# Substitution Questions for a Nanobody Against a DUF2283 Domain

The target is a DUF2283 domain-containing protein from Pseudomonadota.

Target sequence: MKTTYYPEDDILEIHLNDKPVAREVSYGWNLNVSYAADGGIREIVILEARESGLYPIATATERQAA

Parent nanobody sequence, numbered straight along the chain from its first residue: QVQLQESGGGLVQAGGSLRLSCAVSGITFSDATMYWYRQAPGKQRELVAIIFELGNTMYADSAKGRFTISRDNTKNTVYLQMDNLKPEDTAVYYCNARENLDSYWGQGTQVTVSS

Co-folded model of the target and the binder:
């Protein structure tokens, strides 16, 4: 999985694999999800990612109790 | 060798229409997401429209309701239909192809909208 941010365009691309696209679904005006034939996500493209609060991506791992 | 060639630009009066074309060779066109951008003098390049591999589209606010992006995979060509043109649409229009993680640009076509 690779995540690419294009700062000039404010576009975030989340690329999971290179499989052919078999289906794609747009959510609203700024989010497109493409799927491979096996039903797995192939790529996610997000417009205005920083402006919408979706970039930068922060990750956290739930802490295990000591 | 990857080539993107825009055409269809020109001078048009406000309220008029133009259709831009971008012919693509050297990549698998059906696997590419196609973009139109524009750049007016002294301004940063801005996104106009996107068409995804299977035909879903997205538009910048400045283009919604007036511009239509389309593609013909049998001709390896992406189009931008521009209606109700305004002087502020004056710019060089570029097509851009993104195939997986690679990005390719055309040289641009000038659109000039007179009042």
């Amino acid at each position: 999985m690779k995540t690419t941010y294009y700062p000039e365009d404010d576009i975030l691309e989340i690329h999971l694999n290179d499989k052919p696209v078999a289906r794609e679904v747009s959510y609203g005006w700024n989010l497109n999800v493409s799927y491979a034939a096996d039903g797995g996500i192939r790529e996610i493209v997000i417009l205005e990612a920083r402006e919408s609060g979706l970039y930068p991506i922060a990750t956290a791992t739930e802490r295990q109790a000591a | 060798q990857v080539q993107l060639q825009e055409s269809g630009g020109g001078l048009v009066q406000a309220g008029g229409s133009l259709r831009l074309s971008c012919a693509v060779s050297g990549i698998t066109f059906s696997d590419a997401t196609m973009y139109w951008y524009r750049q007016a003098p002294g301004k940063q390049r801005e996104l106009v429209a996107i068409i995804f591999e299977l035909g879903n589209t997205m538009y910048a606010d400045s283009a919604k309701g007036r511009f239509t992006i389309s593609r013909d995979n049998t001709k390896n060509t992406v189009y931008l239909q521009m209606d109700n043109l305004k002087p502020e649409d004056t710019a060089v229009y570029y097509c851009n192809a993104r195939e997986n993680l690679d990005s390719y640009w055309g040289q641009g076509t000038q659109v000039t909208v007179s009042s």

Structures and binding outcomes here are all computed predictions; nothing has been measured.

## F52Q

Phe52 sits in the binder's CDR2 and packs against the target's Asn32 and Val45. Relative to the parent sequence, is the F52Q candidate a tighter or a looser binder of the target?

Result: Looser, by prediction, and by a large margin. The parent sequence stays. The model cannot place Gln52 reliably, so there are no new contacts to read. A likely reason is that glutamine's polar side chain suits Val45 less well than a hydrophobic ring does.

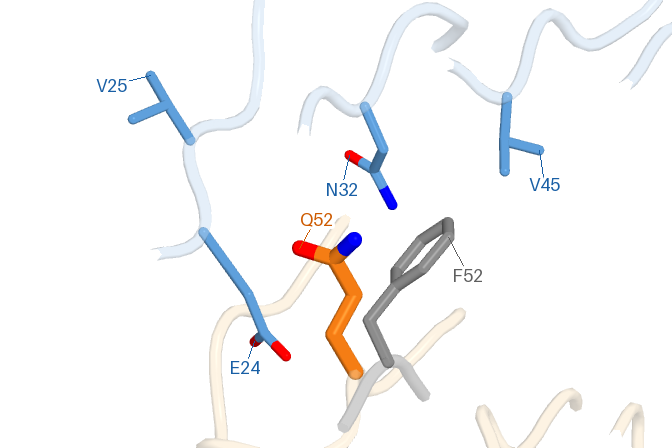
Close-up of F52Q near target residues Glu24, Val25, Asn32 and Val45, with the old side chain gray, the new one orange and the target blue. Only one of the repeated predictions is pictured each time, with dashes for its possible hydrogen bonds; the discussion ignores those that don't recur across predictions.

## F52N + E53K + Y59M

All three positions are in CDR2. Phe52 packs on the target's Asn32 and Val45. Glu53 packs on Val21 but lies close to two target residues of its own charge, Glu24 and Glu43. Tyr59 has no steady contact. Does this triple substitution make a weaker binder of the target?

Result: Yes, much weaker, according to the prediction, and the parent sequence is kept. None of the three new side chains gets a dependable position. Asn52 is again polar where Phe52 was hydrophobic, which may contribute, but the trial cannot divide the blame among the three.

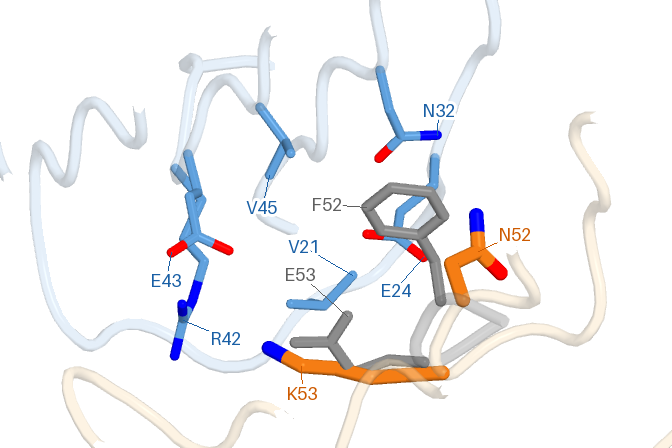
Close-up of F52N and E53K, with target residues Val21, Glu24, Asn32, Arg42, Glu43 and Val45.

## Y35M + L54Y + G55D

Tyr35, in CDR1, hydrogen-bonds to the target's Glu13. In CDR2, Leu54 packs along Val21, Ala22, Arg23 and Glu24, and the backbones of Leu54 and Gly55 each hydrogen-bond to Glu24. Y35M + L54Y + G55D: keep or toss, binding-wise?

Result: Toss; predicted binding worsens greatly, and the parent sequence stands. The model offers no trustworthy placement for the new residues. One plausible factor is charge, since Asp55 puts a negative side chain near the target's Glu24. The other two substitutions could matter as much.

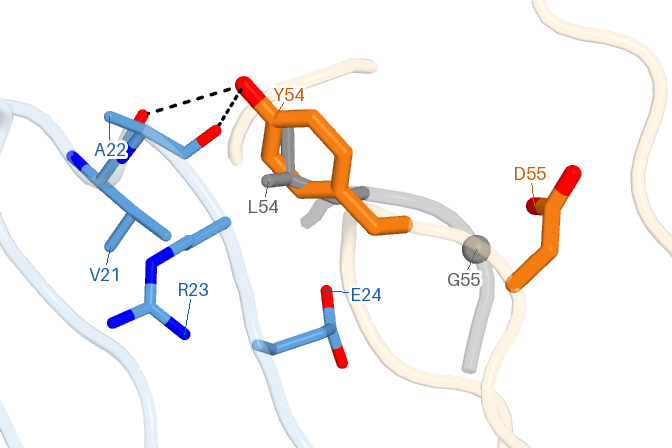
Close-up of L54Y and G55D beside target residues Val21, Ala22, Arg23 and Glu24.

## Y35F + L54I + R98H

Tyr35 and Leu54 have the contacts just described. Arg98, in CDR3, forms salt bridges with the target's Asp9 and Glu13. Does this set of substitutions compromise binding?

Result: No; the prediction is that it strengthens binding, and this candidate becomes the new parent sequence. Phe35 gives up the hydrogen bond to Glu13 and packs on Ile11. Ile54 keeps every contact Leu54 had. His98 packs on Tyr6 and hydrogen-bonds to Glu13. Nearby, the binder's Glu53 gains a salt bridge with Arg42 and is no longer close to Glu24, while Tyr37 loses its hydrogen bond to Asp9. The hydrophobic match between Phe35 and Ile11 may help, though the three changes were not separated.

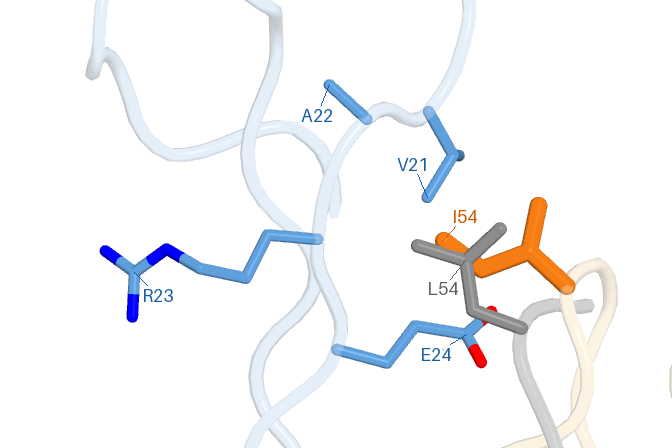
Close-up of L54I with target residues Val21, Ala22, Arg23 and Glu24.

## H98K + D102G

Both residues are in CDR3. His98 packs on the target's Tyr6 and hydrogen-bonds to Glu13; Asp102 only grazes Tyr6. Relative to the parent sequence, is the H98K + D102G candidate a tighter or a looser binder?

Result: Tighter, by prediction, so it becomes the parent sequence. Lys98 packs on Tyr6 and Ile11 and forms a salt bridge with Asp9, while Gly102 still makes only slight contact with Tyr6. Elsewhere on the binder, Tyr37 regains its hydrogen bond to Asp9, Met58 packs on Ser26 and Leu101 packs on Thr4, but Arg45 loses its salt bridges with Glu8 and Asp9. Lysine's positive charge beside Asp9 is a reasonable explanation, though Gly102 may share the credit.

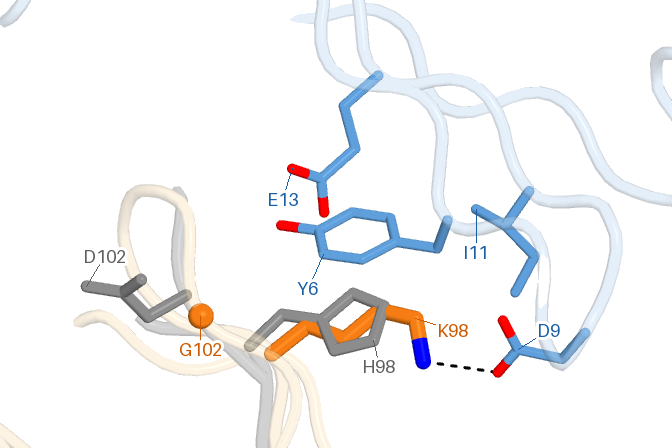
Close-up of H98K and D102G around target residues Tyr6, Asp9, Ile11 and Glu13.

## T57G

Thr57, in CDR2, makes only marginal contact with the target's Ser26. Does T57G make this a weaker binder of the target?

Result: Yes, a weaker binder, the model predicts, and the parent sequence is unchanged. Gly57 touches Ser26 as lightly as Thr57 did, and the binder's Arg45 even gains a salt bridge with Asp9. The contacts do not explain the loss.

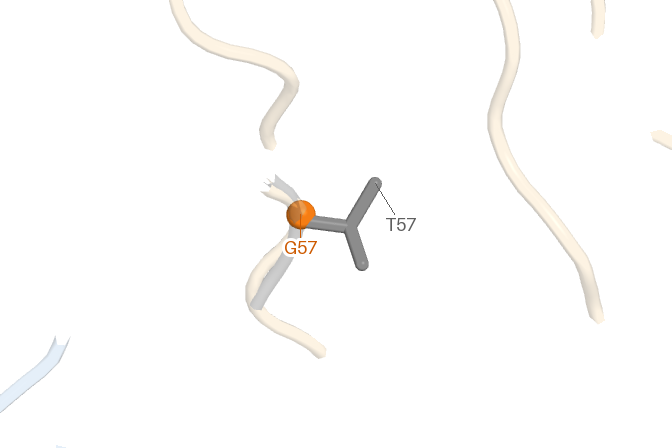
Close-up of T57G, where no target residue lies close enough to be drawn.

## L101I + G102Y

In CDR3, Leu101 packs on the target's Thr4, and Gly102 has slight contact with Tyr6. L101I + G102Y: keep or toss, binding-wise?

Result: Either; predicted binding is about the same, so the parent sequence is retained. Ile101 packs on Lys2 as well as Thr4, but Tyr102 makes no more of Tyr6 than glycine did. Leucine and isoleucine are alike in size and polarity, which fits a small effect, although two opposing effects could also cancel.

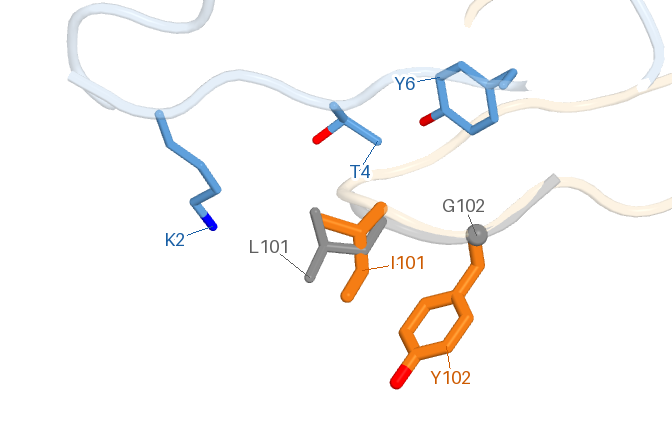
Close-up of L101I and G102Y with target residues Lys2, Thr4 and Tyr6.

## L101G

The same Leu101, packed on the target's Thr4, is now changed alone. Does L101G compromise binding?

Result: No; predicted binding improves, and L101G enters the parent sequence. Gly101 has only faint contact with Thr4 and Tyr6, so the gain comes despite lost packing. The contacts do not account for it. They do suggest that the leucine side chain was not essential here.

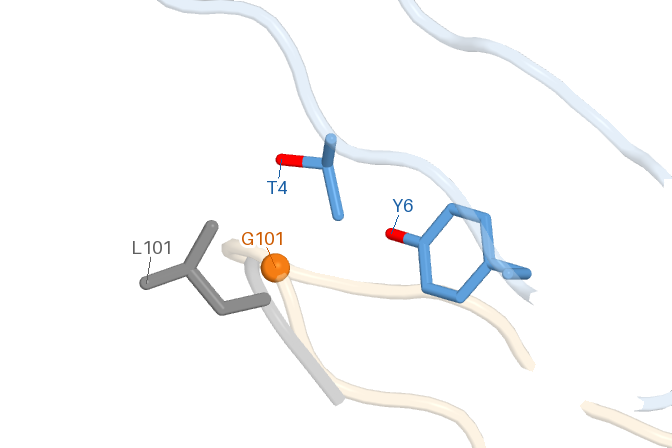
Close-up of L101G near target residues Thr4 and Tyr6.

## F52S

Phe52 still packs on the target's Asn32 and Val45. Relative to the parent sequence, is the F52S candidate a tighter or a looser binder of the target?

Result: Looser, and the predicted drop is large. The parent sequence stays. Ser52 cannot be placed with confidence. Serine is small and polar, so it probably cannot replace the hydrophobic surface that phenylalanine offers Val45.

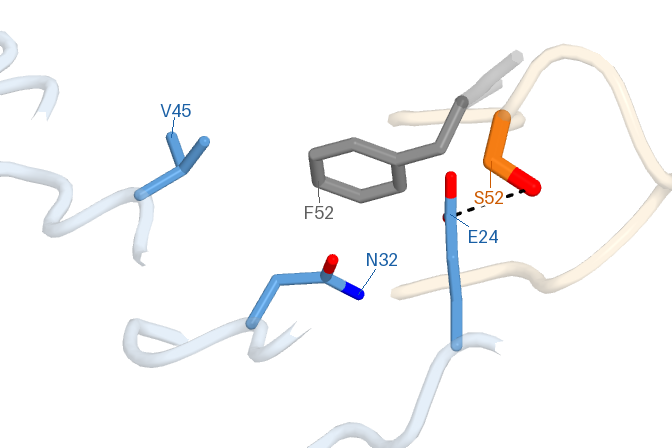
Close-up of F52S with target residues Glu24, Asn32 and Val45.

## N56P + N96S

Asn56, in CDR2, is richly connected: its backbone hydrogen-bonds to the target's Glu24, and its side chain hydrogen-bonds to Ser26 and Asn32. It also packs on Glu24. Asn96, in CDR3, lightly touches Asp9. Does this pair make the binder weaker?

Result: Yes, far weaker in the prediction, and the parent sequence holds. Neither new residue has a reliable modelled position. Proline's side chain has no polar group to replace asparagine's hydrogen bonds, a likely cost, but the contribution of N96S is unknown.

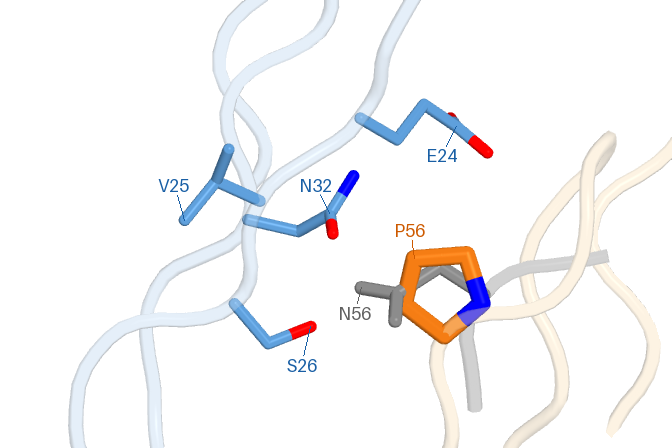
Close-up of N56P beside target residues Glu24, Val25, Ser26 and Asn32.

## F52H + G101L

Phe52 packs on the target's Asn32 and Val45, while Gly101 grazes Thr4 and Tyr6. F52H + G101L: keep or toss, binding-wise?

Result: Toss; the model expects much worse binding, and the parent sequence remains. No secure placement emerges for either residue. Histidine is aromatic but more polar than phenylalanine, which may suit Val45 poorly. The return of Leu101 could also contribute.

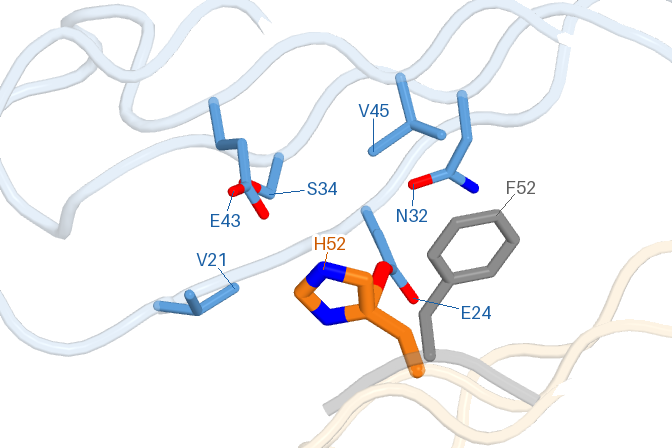
Close-up of F52H with target residues Val21, Glu24, Asn32, Ser34, Glu43 and Val45.

## N56D + T57L + G101L

Asn56 holds the target's Glu24, Ser26 and Asn32 as before. Thr57 barely reaches Ser26, and Gly101 barely reaches Thr4 and Tyr6. Does this triple substitution compromise binding?

Result: Yes, severely, by prediction, and the parent sequence is kept. Yet Asp56 retains all of Asn56's contacts and adds a side-chain hydrogen bond to the backbone of Ser26. Leu57 and Leu101 make only light contacts, the latter now including Lys2. The binder's Arg45 gains a hydrogen bond to the backbone of Glu8. Glu53 packs on Val21 and sits near Glu24 instead of Glu43. Asp56 adds negative charge beside Glu24, a possible penalty that a list of contacts would not show, but the three changes remain entangled.

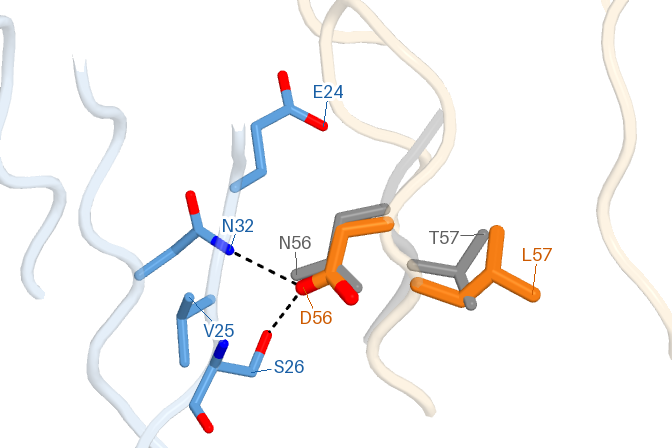
Close-up of N56D and T57L around target residues Glu24, Val25, Ser26 and Asn32.

## I54Y + G101D

Ile54 packs on the target's Val21, Ala22, Arg23 and Glu24, and its backbone hydrogen-bonds to Glu24. Gly101 has slight contact with Thr4 and Tyr6. Relative to the parent sequence, is this candidate tighter or looser?

Result: Looser, by a wide predicted margin, leaving the parent sequence in place. On paper the contacts look richer. Tyr54 keeps all of Ile54's and adds a side-chain hydrogen bond to the backbone of Ala22, while Asp101 forms a salt bridge with Lys2 and packs on Thr4. The one listed loss is Lys98's packing on Ile11, which seems too little to explain so large a drop.

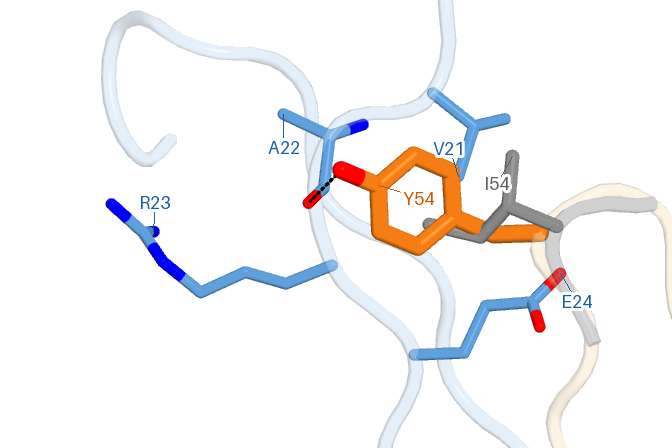
Close-up of I54Y with target residues Val21, Ala22, Arg23 and Glu24.

## F35W + I50K + F52A

Three hydrophobic residues change together. Phe35 packs on the target's Ile11, Ile50 in CDR2 on Leu47, and Phe52 on Asn32 and Val45. Does this make the binder weaker?

Result: Yes, much weaker, the prediction says, and the parent sequence continues. The new side chains have no dependable placement. A charged lysine facing Leu47 is one plausible problem, but Ala52 and Trp35 are equally open to suspicion.

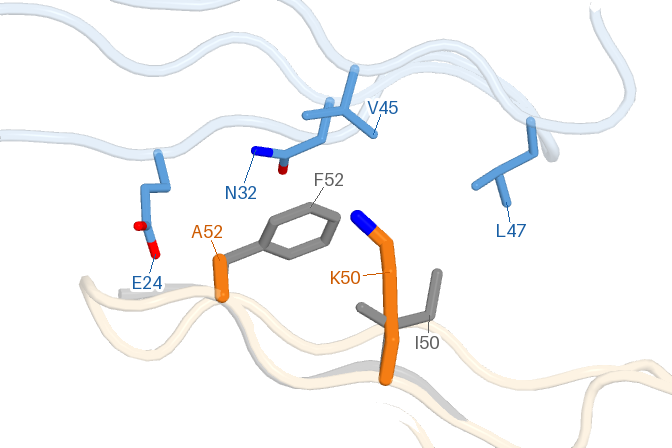
Close-up of I50K and F52A, laid onto the earlier design's pose, with target residues Glu24, Asn32, Val45 and Leu47.

## I50E + I54T + N96I

Ile50 packs on the target's Leu47. Ile54 packs along Val21 to Glu24, with its backbone hydrogen bond to Glu24, and Asn96 lightly touches Asp9. I50E + I54T + N96I: keep or toss, binding-wise?

Result: Toss; predicted binding falls steeply, and the parent sequence is untouched. Again the model settles on no credible arrangement for these residues. Glu50 would set a charge against hydrophobic Leu47, a probable handicap, though not one this trial isolates.

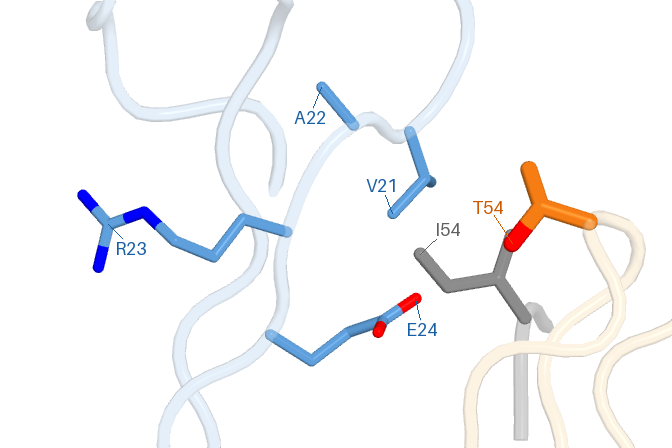
Close-up of I54T with target residues Val21, Ala22, Arg23 and Glu24.

## I54Q

Here Ile54, with the same packing and backbone hydrogen bond, changes alone. Does I54Q compromise binding?

Result: Yes, predicted binding is compromised, plainly but not drastically, and the parent sequence stays. Gln54 keeps the backbone hydrogen bond to Glu24 and adds a side-chain one to the backbone of Val21. It still packs on Val21 and Glu24 but loses Ala22 and Arg23. The new hydrogen bond apparently does not repay the lost packing.

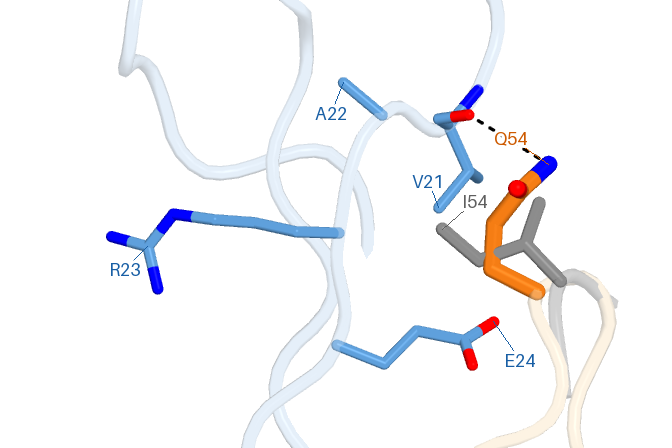
Close-up of I54Q beside target residues Val21, Ala22, Arg23 and Glu24.

## F52S + N96D

Phe52 packs on the target's Asn32 and Val45, and Asn96 makes slight contact with Asp9. Relative to the parent sequence, is the F52S + N96D candidate a tighter or a looser binder of the target?

Result: Looser, by a large predicted margin, so the parent sequence is retained. Neither residue is placed reliably. F52S alone had already brought a large predicted loss, which may be enough to explain this one. Asp96 near the target's Asp9 would add like charges, but its own effect stays hidden.

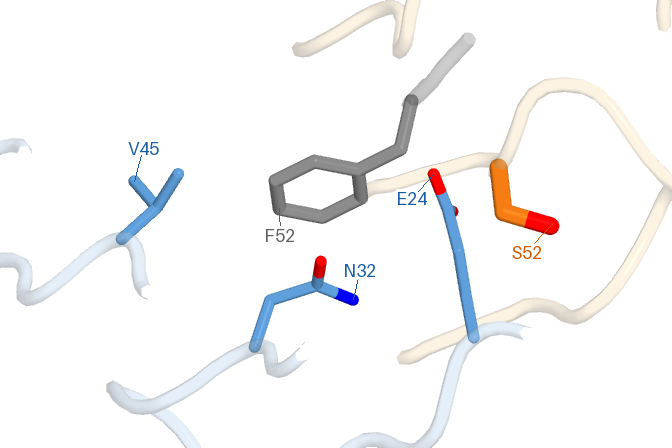
Close-up of F52S, in the candidate that also carries N96D, with target residues Glu24, Asn32 and Val45.

## I50W + F52Y + I54F

Three CDR2 residues become different aromatic ones. Ile50 packs on the target's Leu47, Phe52 on Asn32 and Val45, and Ile54 on Val21, Ala22, Arg23 and Glu24. Does this set make the binder weaker?

Result: Yes, far weaker by prediction, and the parent sequence is unchanged. Trp50 packs on Trp29 as well as Leu47, while Tyr52 and Phe54 keep the contacts of the residues they replace. Around them, the binder's Asp31 gains a salt bridge with Arg42, Glu53 packs on Val21 and Lys98 packs on Asp9. Against that, Tyr37 no longer packs on Asp9, Glu53 loses its backbone hydrogen bond to Glu24, and Asn56 loses its hydrogen bond to Asn32. The added bulk may disturb these neighbors, though no single substitution can be blamed.

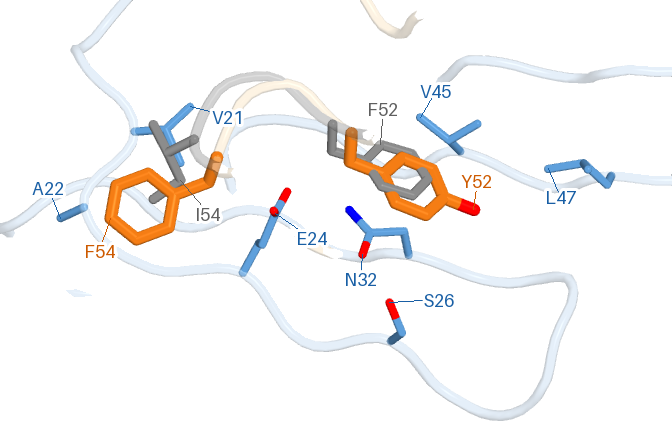
Close-up of F52Y and I54F with target residues Val21, Ala22, Glu24, Ser26, Asn32, Val45 and Leu47.

## The overall best

The best sequence is the parent as it now stands, carrying Y35F, L54I, R98K, L101G and D102G relative to the start. It is predicted to bind far better than the starting nanobody, and its modelled interface is confident.

Overall best sequence: QVQLQESGGGLVQAGGSLRLSCAVSGITFSDATMFWYRQAPGKQRELVAIIFEIGNTMYADSAKGRFTISRDNTKNTVYLQMDNLKPEDTAVYYCNAKENGGSYWGQGTQVTVSS

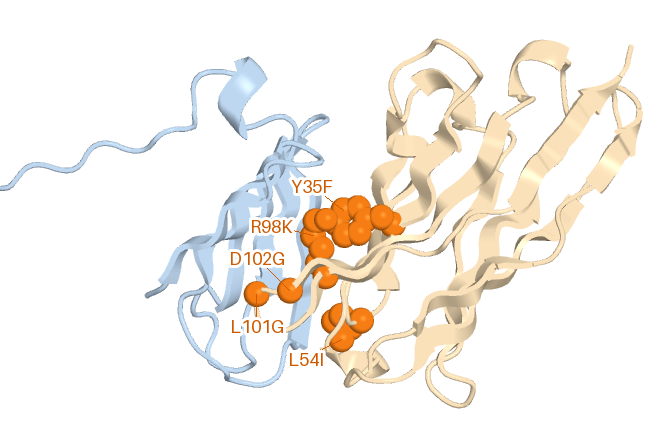
The whole complex, with the target pale blue, the binder pale orange and the side chains that differ from the start shown as orange spheres.

## What this target wants from a binder

The predictions favor a hydrophobic CDR2 surface framed by polar contacts. Position 52 gives the clearest lesson: keep phenylalanine against the target's Asn32 and Val45. Glutamine and serine, each tried there alone, bring large predicted losses, and no other replacement appears in a candidate predicted to improve.

Position 54 favors an aliphatic side chain along Val21 to Glu24. Isoleucine serves well, and glutamine alone weakens predicted binding. Larger aromatic residues appear only in losing combinations, so the case against them is suggestive. Isoleucine at 50, facing Leu47, also looks worth keeping, although lysine, glutamate and tryptophan were never tried there alone.

Asn56 is best left to its hydrogen bonds with Glu24, Ser26 and Asn32; proline and aspartate both came in poor combinations. Thr57 merits keeping over glycine, even though its contacts do not show why.

Near the target's Asp9 and Ile11, the predictions favor phenylalanine at 35 and a positively charged lysine at 98, each with the caution that it arrived alongside other changes. At 101, glycine is predicted to beat leucine, so more contact is not always better. The broad warning is to avoid polar or charged side chains where the target offers Val45 or Leu47, and not to assume that a longer list of contacts means a better predicted affinity.